Client: The site includes a glycine flanked by two more glycines, a stretch offering little but backbone. It belongs to a Streptomyces anti-sigma factor antagonist, possibly just one domain, and the binder is an antibody Fv.

Target: MSGALRVHIVEERGRLAVVAAAGDLDMSTAGDFHNAATGLIAEHPDLVVDLAGVEFCDSSGFNALLRVQRRVHEAGGRFALAAAPEPVARLLTLAGGGDDLFALYRGWEQGAEALSR

Starting design: VH: EVQLLESGPGLVKPSQTLSLTCTVSGGSISSSNVAWSWIRQHPGKGLEWIGYISYKGSTYYNPSLKSRVAMSVDTSKNQFSLTLSSVTAADTAVYYCARYAFGLFGFDIWGQGTLVTVSS VL: DIQMTQSPSSLSASVGDRVTIACRASQSFGSILNWYQQKPGKAPKLLIYALSNLQSGVPSRFSGSGSGTDFTLTISSVRPEDFATYFCQQITPDGITFGQGTKVDIK

Computed backbone of the complex, before any changes:
Amino acid sequence: MSGALRVHIVEERGRLAVVAAAGDLDMSTAGDFHNAATGLIAEHPDLVVDLAGVEFCDSSGFNALLRVQRRVHEAGGRFALAAAPEPVARLLTLAGGGDDLFALYRGWEQGAEALSR
Amino acid sequence: EVQLLESGPGLVKPSQTLSLTCTVSGGSISSSNVAWSWIRQHPGKGLEWIGYISYKGSTYYNPSLKSRVAMSVDTSKNQFSLTLSSVTAADTAVYYCARYAFGLFGFDIWGQGTLVTVSS
Amino acid sequence: DIQMTQSPSSLSASVGDRVTIACRASQSFGSILNWYQQKPGKAPKLLIYALSNLQSGVPSRFSGSGSGTDFTLTISSVRPEDFATYFCQQITPDGITFGQGTKVDIK
Repeated sequence: MSGALRVHIVEERGRLAVVAAAGDLDMSTAGDFHNAATGLIAEHPDLVVDLAGVEFCDSSGFNALLRVQRRVHEAGGRFALAAAPEPVARLLTLAGGGDDLFALYRGWEQGAEALSR
Repeated sequence: EVQLLESGPGLVKPSQTLSLTCTVSGGSISSSNVAWSWIRQHPGKGLEWIGYISYKGSTYYNPSLKSRVAMSVDTSKNQFSLTLSSVTAADTAVYYCARYAFGLFGFDIWGQGTLVTVSS
Repeated sequence: DIQMTQSPSSLSASVGDRVTIACRASQSFGSILNWYQQKPGKAPKLLIYALSNLQSGVPSRFSGSGSGTDFTLTISSVRPEDFATYFCQQITPDGITFGQGTKVDIK
């Protein structure tokens, strides 16, 4: 039923969690992604989402990323995206005004370091 | 309530530069949740996005117009501006300034529009 | 190059009719799709953002749906104030583009 999205925790330490998504981030998978990501916020209000494995992202997927960010910010945390593949990265950049909407990093390790400062 | 108003000459001669200014009232141009955009509508036709600029000065332009377009922002005057160089009759249009809201992926506040005619 | 095509270009409807407007993208590509209403002499007004979300103050008779390259705006029971031109708008990696519009006239 997950429709081809796998979500797993890459790292947990202190305020920080890193979660990786692989496959399609779309209408059939956005809910599971949102629940997995927001389930971490109480213990880890700072969140990095590793997008390296995301093969497809439509408007439902983009909206899920935005909703997760809103939940992180409501909890007083910081939110970053990492390693988005080229077409997804260009879309995130144009739709979000470069890094005005989402903090974007080349890899999850760089994002984790930025949010740990 | 945020409002936008376009100002500038309504008539521009071919080969010259079209210049327009949008004044933001009822709110601050300095907002990280929005960008400030120009969109035009040719007579009897649809809409064409020209570009947007953040209050920090980051710009994104329509690739078809990029070589002729420049945008700027003046936060002290709560204004942003458009220049379009080397105009021809094909640039005759109603020009709108509009607020691009990142959270809506679109233009939630529009000016009333100003007609710019390119003619000798 | 991603282009938006709307159909029909115009239609006539009576008050109370169900109205459906289609927008088709030339390619399926992580797109974000919005709908606008424009009345003569006025600026466009945002109705629906990110496929199916109603903008604040927009009546519930408006709805948006679609997937892939095919998107639809529906007015479940058209009212006199709904006679206008409707545009779709897409964000793609290549830019922000609009459909050519669909005019909805009173019959």

Consultant: That glycine is Gly97. Numbering is sequential along each chain; H: and L: mark the binder's heavy and light chains, and unprefixed residues are the target's. Every structure here, and every verdict on binding, comes from computation rather than measurement.

Client: What does H:F102K + H:F105V do in CDR-H3?

Consultant: It is predicted to improve binding and becomes the working design. H:Phe102 lay against Gly96, Gly97, Asp100 and Leu101; lysine keeps Gly96 and Leu101 and hydrogen-bonds to the Asp100 backbone. Position 105 trades Phe62 for Leu66 and Leu101. Lysine plausibly suits this acidic loop, but the pose also shifts, and neither mutation can be credited alone.

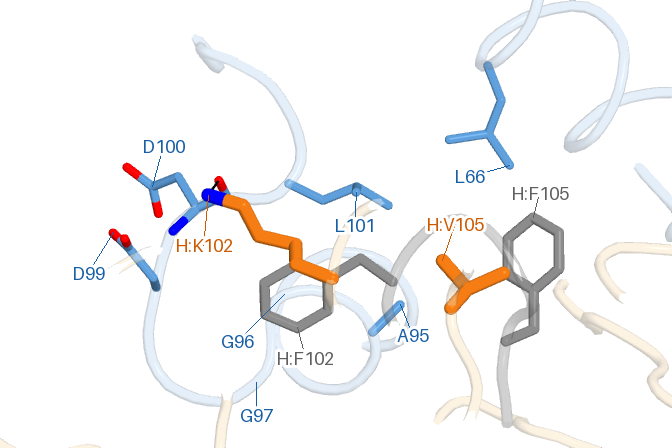
H:F102K + H:F105V near Leu66, Gly96, Asp100 and Leu101, with old side chains gray, new ones orange and target residues blue. Dashes in these pictures mark polar contacts in a single prediction; only those that persist from model to model count as bonds in the text.

Client: How about H:S54E + L:F29W, in CDR-H2 and CDR-L1?

Consultant: The pair is predicted to be tolerated, with no gain, so the working design stands. Glutamate reaches the Gly98 backbone with a hydrogen bond that serine lacked, and tryptophan adds Glu55 and Cys57 to phenylalanine's contacts. Meanwhile H:Ala35 and H:Tyr100 stop resting on Gly97, which may offset those additions.

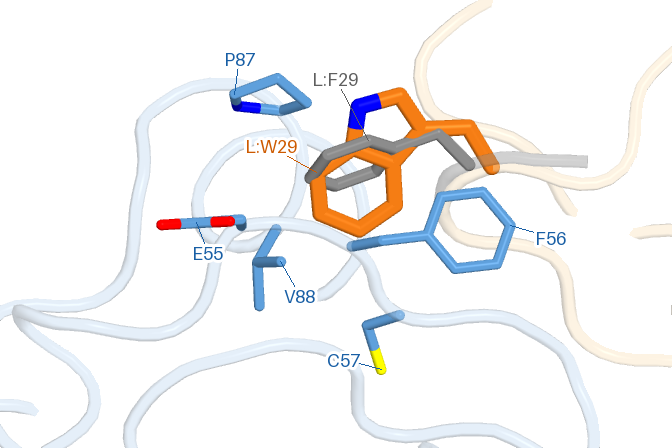
L:F29W beside Glu55, Phe56, Cys57, Pro87 and Val88.

Client: And L:A50H in CDR-L2?

Consultant: That ranks worse. Alanine only grazed Asn63 and Leu66, whereas histidine hydrogen-bonds to Asn63. However, L:Leu51 loses Ser59 and Ser60, and H:Val105 loses Leu101. The larger ring may unsettle its neighbors.

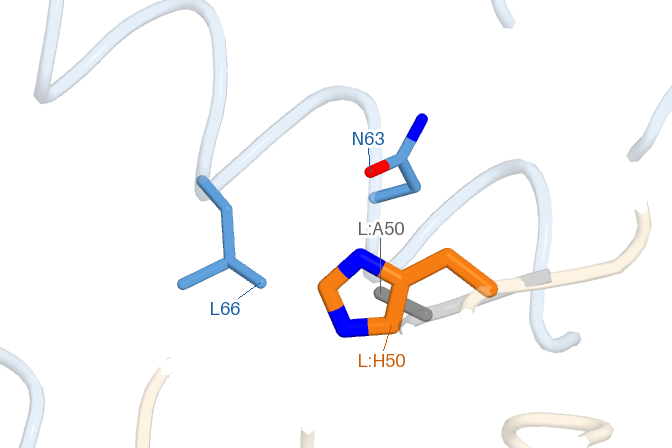
L:A50H beside Asn63 and Leu66.

Client: What about L:F29K + L:P93D, in CDR-L1 and CDR-L3?

Consultant: The combination is computed to be unfavorable. Lysine largely gives up the ring's hydrophobic contact with Phe56, Pro87 and Val88. Aspartate forms a salt bridge with Arg90, but L:Asp94 loses its own, and proline's contacts with Pro87 and Leu91 go. Nonpolar contact seems to be surrendered for a merely relocated charge pair.

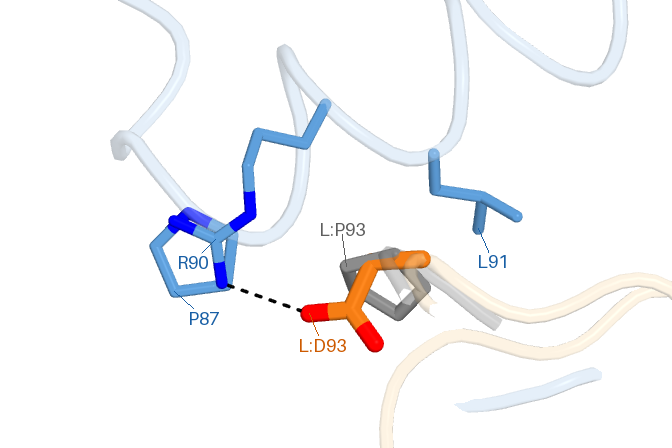
L:P93D near Pro87, Arg90 and Leu91.

Client: How does H:Y100H fare in CDR-H3?

Consultant: It is predicted to impair binding. Histidine keeps tyrosine's hydrogen bond to the Ala95 backbone and adds one to Gly97. Yet H:Lys102 loses Gly96, H:Val105 loses Leu101 and L:Phe29 loses Phe56, so the smaller ring may support the overall fit less well.

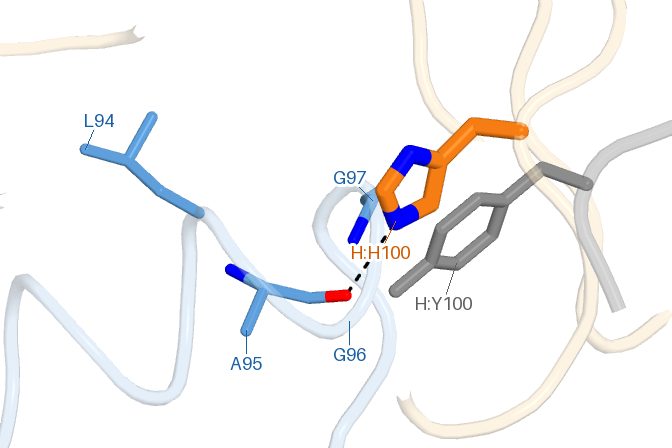
H:Y100H beside Leu94, Ala95, Gly96 and Gly97.

Client: And L:I91L in CDR-L3?

Consultant: It is predicted to be severely damaging. Isoleucine sits against Leu91 and Leu94; with leucine, no reliable complex emerges. The two are isomers, so the position of the branch probably matters, either for meeting this helix or for shaping the binder's loop.

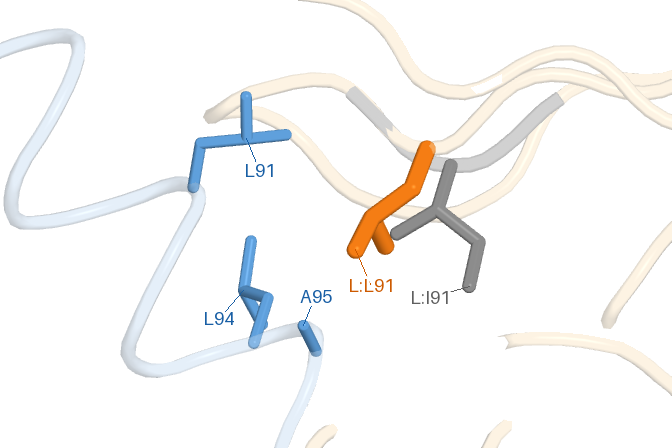
L:I91L near Leu91, Leu94 and Ala95.

Client: What happens with L:G30Y + L:P93T?

Consultant: Predicted binding is essentially unchanged, and neither is kept. Tyrosine preserves glycine's backbone hydrogen bond with Cys57 and takes over Pro87 and Val88 from L:Phe29. Threonine, like proline, touches Arg90 and Leu91 and hydrogen-bonds to Arg90. Contacts are mostly redistributed.

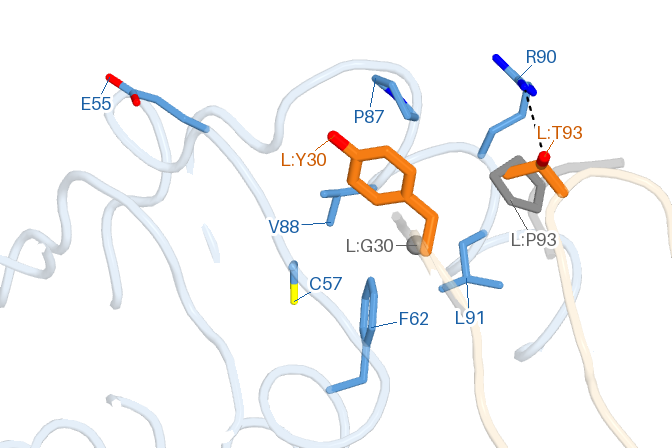
L:G30Y + L:P93T near Cys57, Pro87, Val88, Arg90 and Leu91.

Client: What of H:Y60F in CDR-H2?

Consultant: This mutant ranks better and becomes the working design. Either ring leans on Leu94, while elsewhere L:Phe29 gains Cys57, L:Ala50 gains Phe62 and L:Leu51 loses Ser59. The starting tyrosine's hydrogen bond to Gly98 had already vanished with the earlier pose shift, so perhaps an idle hydroxyl beside a leucine is better removed.

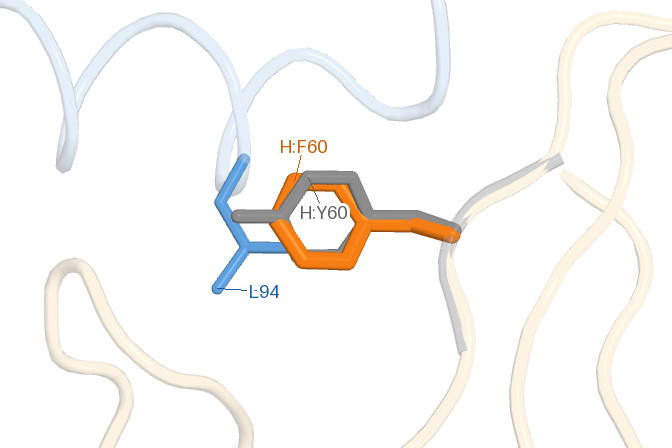
H:Y60F beside Leu94.

Client: And L:G30I + L:N53H, in CDR-L1 and CDR-L2?

Consultant: Together they rank far worse. L:Gly30 paired with the Cys57 backbone and L:Asn53 hydrogen-bonded to Asn63 and Arg67, but the mutant has no dependable placement. Position 30 accommodated tyrosine, so size alone is an unlikely cause. Isoleucine's branching or the missing asparagine could be responsible.

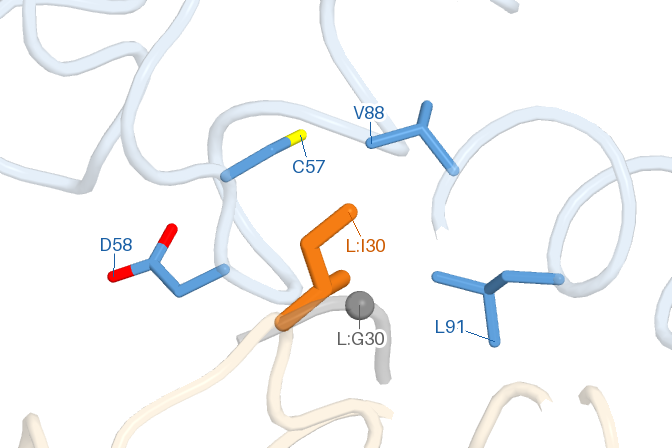
L:G30I near Cys57, Asp58, Val88 and Leu91.

Client: What does H:Y100L do?

Consultant: It is computed to be strongly unfavorable. Leucine cannot make the hydrogen bond to Ala95 and only skims Leu94, Ala95 and Gly97. Taken with histidine, this suggests the position needs both tyrosine's reach and its polar tip.

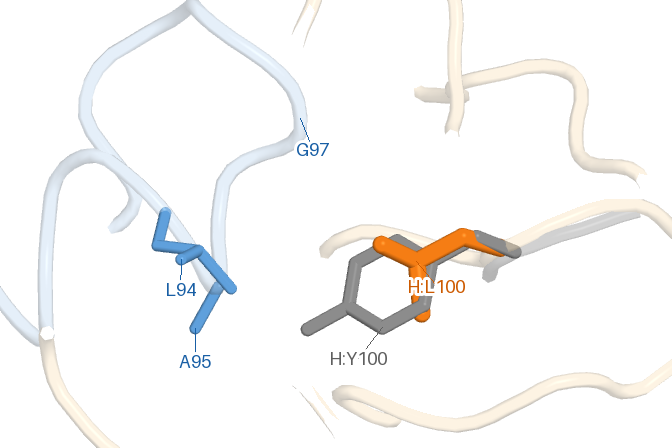
H:Y100L near Leu94, Ala95 and Gly97.

Client: How about H:S54R?

Consultant: Binding is predicted to be badly impaired. Serine had only marginal contact with Gly97 and Gly98, and arginine leaves the complex unresolved. Although Asp99 is nearby, so long a cationic side chain may not fit against the loop.

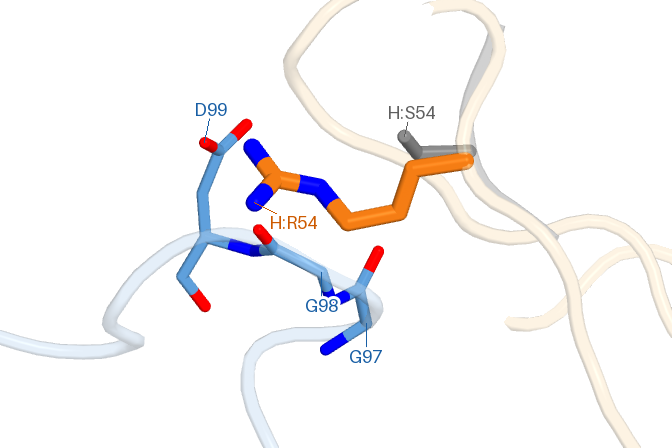
H:S54R laid onto the earlier design's pose, near Gly97, Gly98 and Asp99.

Client: And L:T92P in CDR-L3?

Consultant: That ranks much worse. Threonine hardly meets Leu91 or Leu94, so lost contacts do not explain why the proline mutant finds no credible pose. Proline restricts the backbone and removes its amide hydrogen, which could distort the loop carrying L:Ile91.

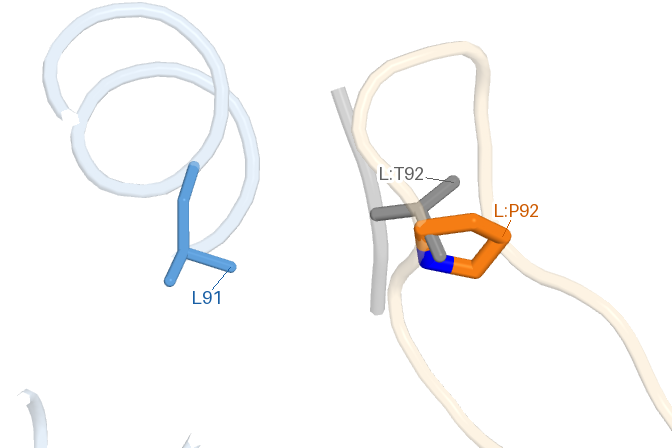
L:T92P near Leu91.

Client: What about H:S54N?

Consultant: It is predicted to be advantageous and joins the working design. Asparagine hydrogen-bonds to the Gly98 backbone, which serine only approached. A compact, neutral amide seems to suit this spot. Glutamate made a similar bond without a net gain, but it brought a negative charge near Asp99 and came with a second mutation.

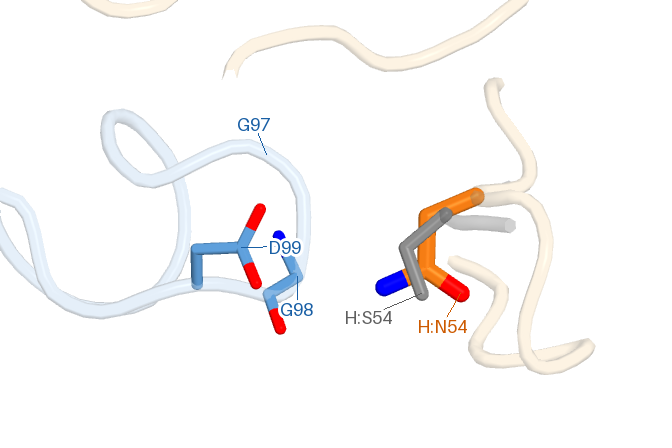
H:S54N beside Gly97, Gly98 and Asp99.

Client: How does H:Y52D + L:N53G turn out, in CDR-H2 and CDR-L2?

Consultant: The pair is predicted to be very damaging. H:Tyr52 covered Leu94 and Gly97 and hydrogen-bonded to the Leu94 backbone, while L:Asn53 held Asn63 and Arg67. With both side chains replaced, no trustworthy pose remains, and either loss could be the cause.

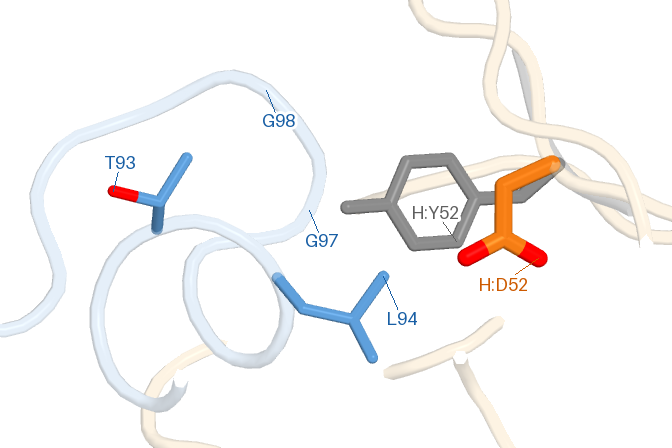
H:Y52D laid onto the earlier design's pose, near Thr93, Leu94, Gly97 and Gly98.

Client: And H:Y52W?

Consultant: It ranks about level, so tyrosine stays. Tryptophan still covers Leu94 and Gly97 but lacks the hydrogen bond. Aromatic coverage may matter more here than that bond, unless the broader ring is compensating for it.

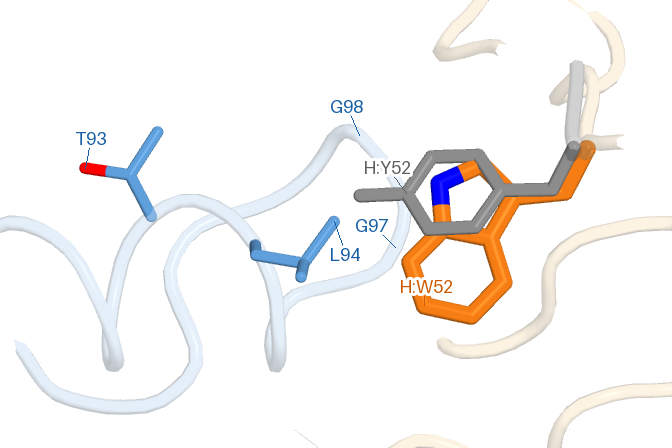
H:Y52W beside Thr93, Leu94, Gly97 and Gly98.

Client: Which design comes out best overall?

Consultant: The one carrying H:S54N + H:Y60F + H:F102K + H:F105V, with the light chain unchanged. It ranks far better than the start, and its interface is predicted with confidence.

Final design: VH: EVQLLESGPGLVKPSQTLSLTCTVSGGSISSSNVAWSWIRQHPGKGLEWIGYINYKGSTFYNPSLKSRVAMSVDTSKNQFSLTLSSVTAADTAVYYCARYAKGLVGFDIWGQGTLVTVSS VL: DIQMTQSPSSLSASVGDRVTIACRASQSFGSILNWYQQKPGKAPKLLIYALSNLQSGVPSRFSGSGSGTDFTLTISSVRPEDFATYFCQQITPDGITFGQGTKVDIK

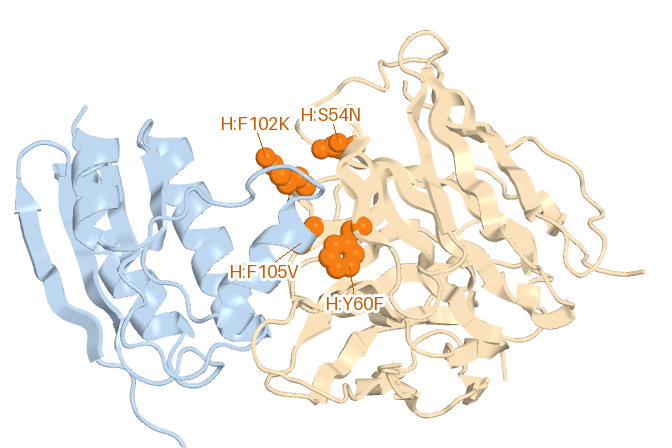
The whole final complex, with the target pale blue, the binder pale orange and side chains that differ from the start as orange spheres.

Client: So what does this target want from a binder?

Consultant: Along Leu94 to Leu101, the predictions favor aromatic cover combined with hydrogen bonds to exposed backbone: tyrosine at H:100, tyrosine or tryptophan at H:52 and asparagine at H:54, with H:Lys102 and H:Val105 favored as a pair. The Leu91 and Leu94 surface prefers nonpolar partners, specifically L:Ile91 and H:Phe60.

The preferred designs also keep an aromatic at L:29 against Phe56, backbone pairing between L:30 and Cys57, L:Asp94 at Arg90 and L:Asn53 at Asn63 and Arg67, though none of these is varied alone.

The predictions argue against histidine at L:50, arginine at H:54, histidine or leucine at H:100, leucine at L:91 and proline at L:92. They also disfavor the pair of charges at L:29 and L:93, and they give no reason to add a hydrogen bond at the expense of the surrounding fit.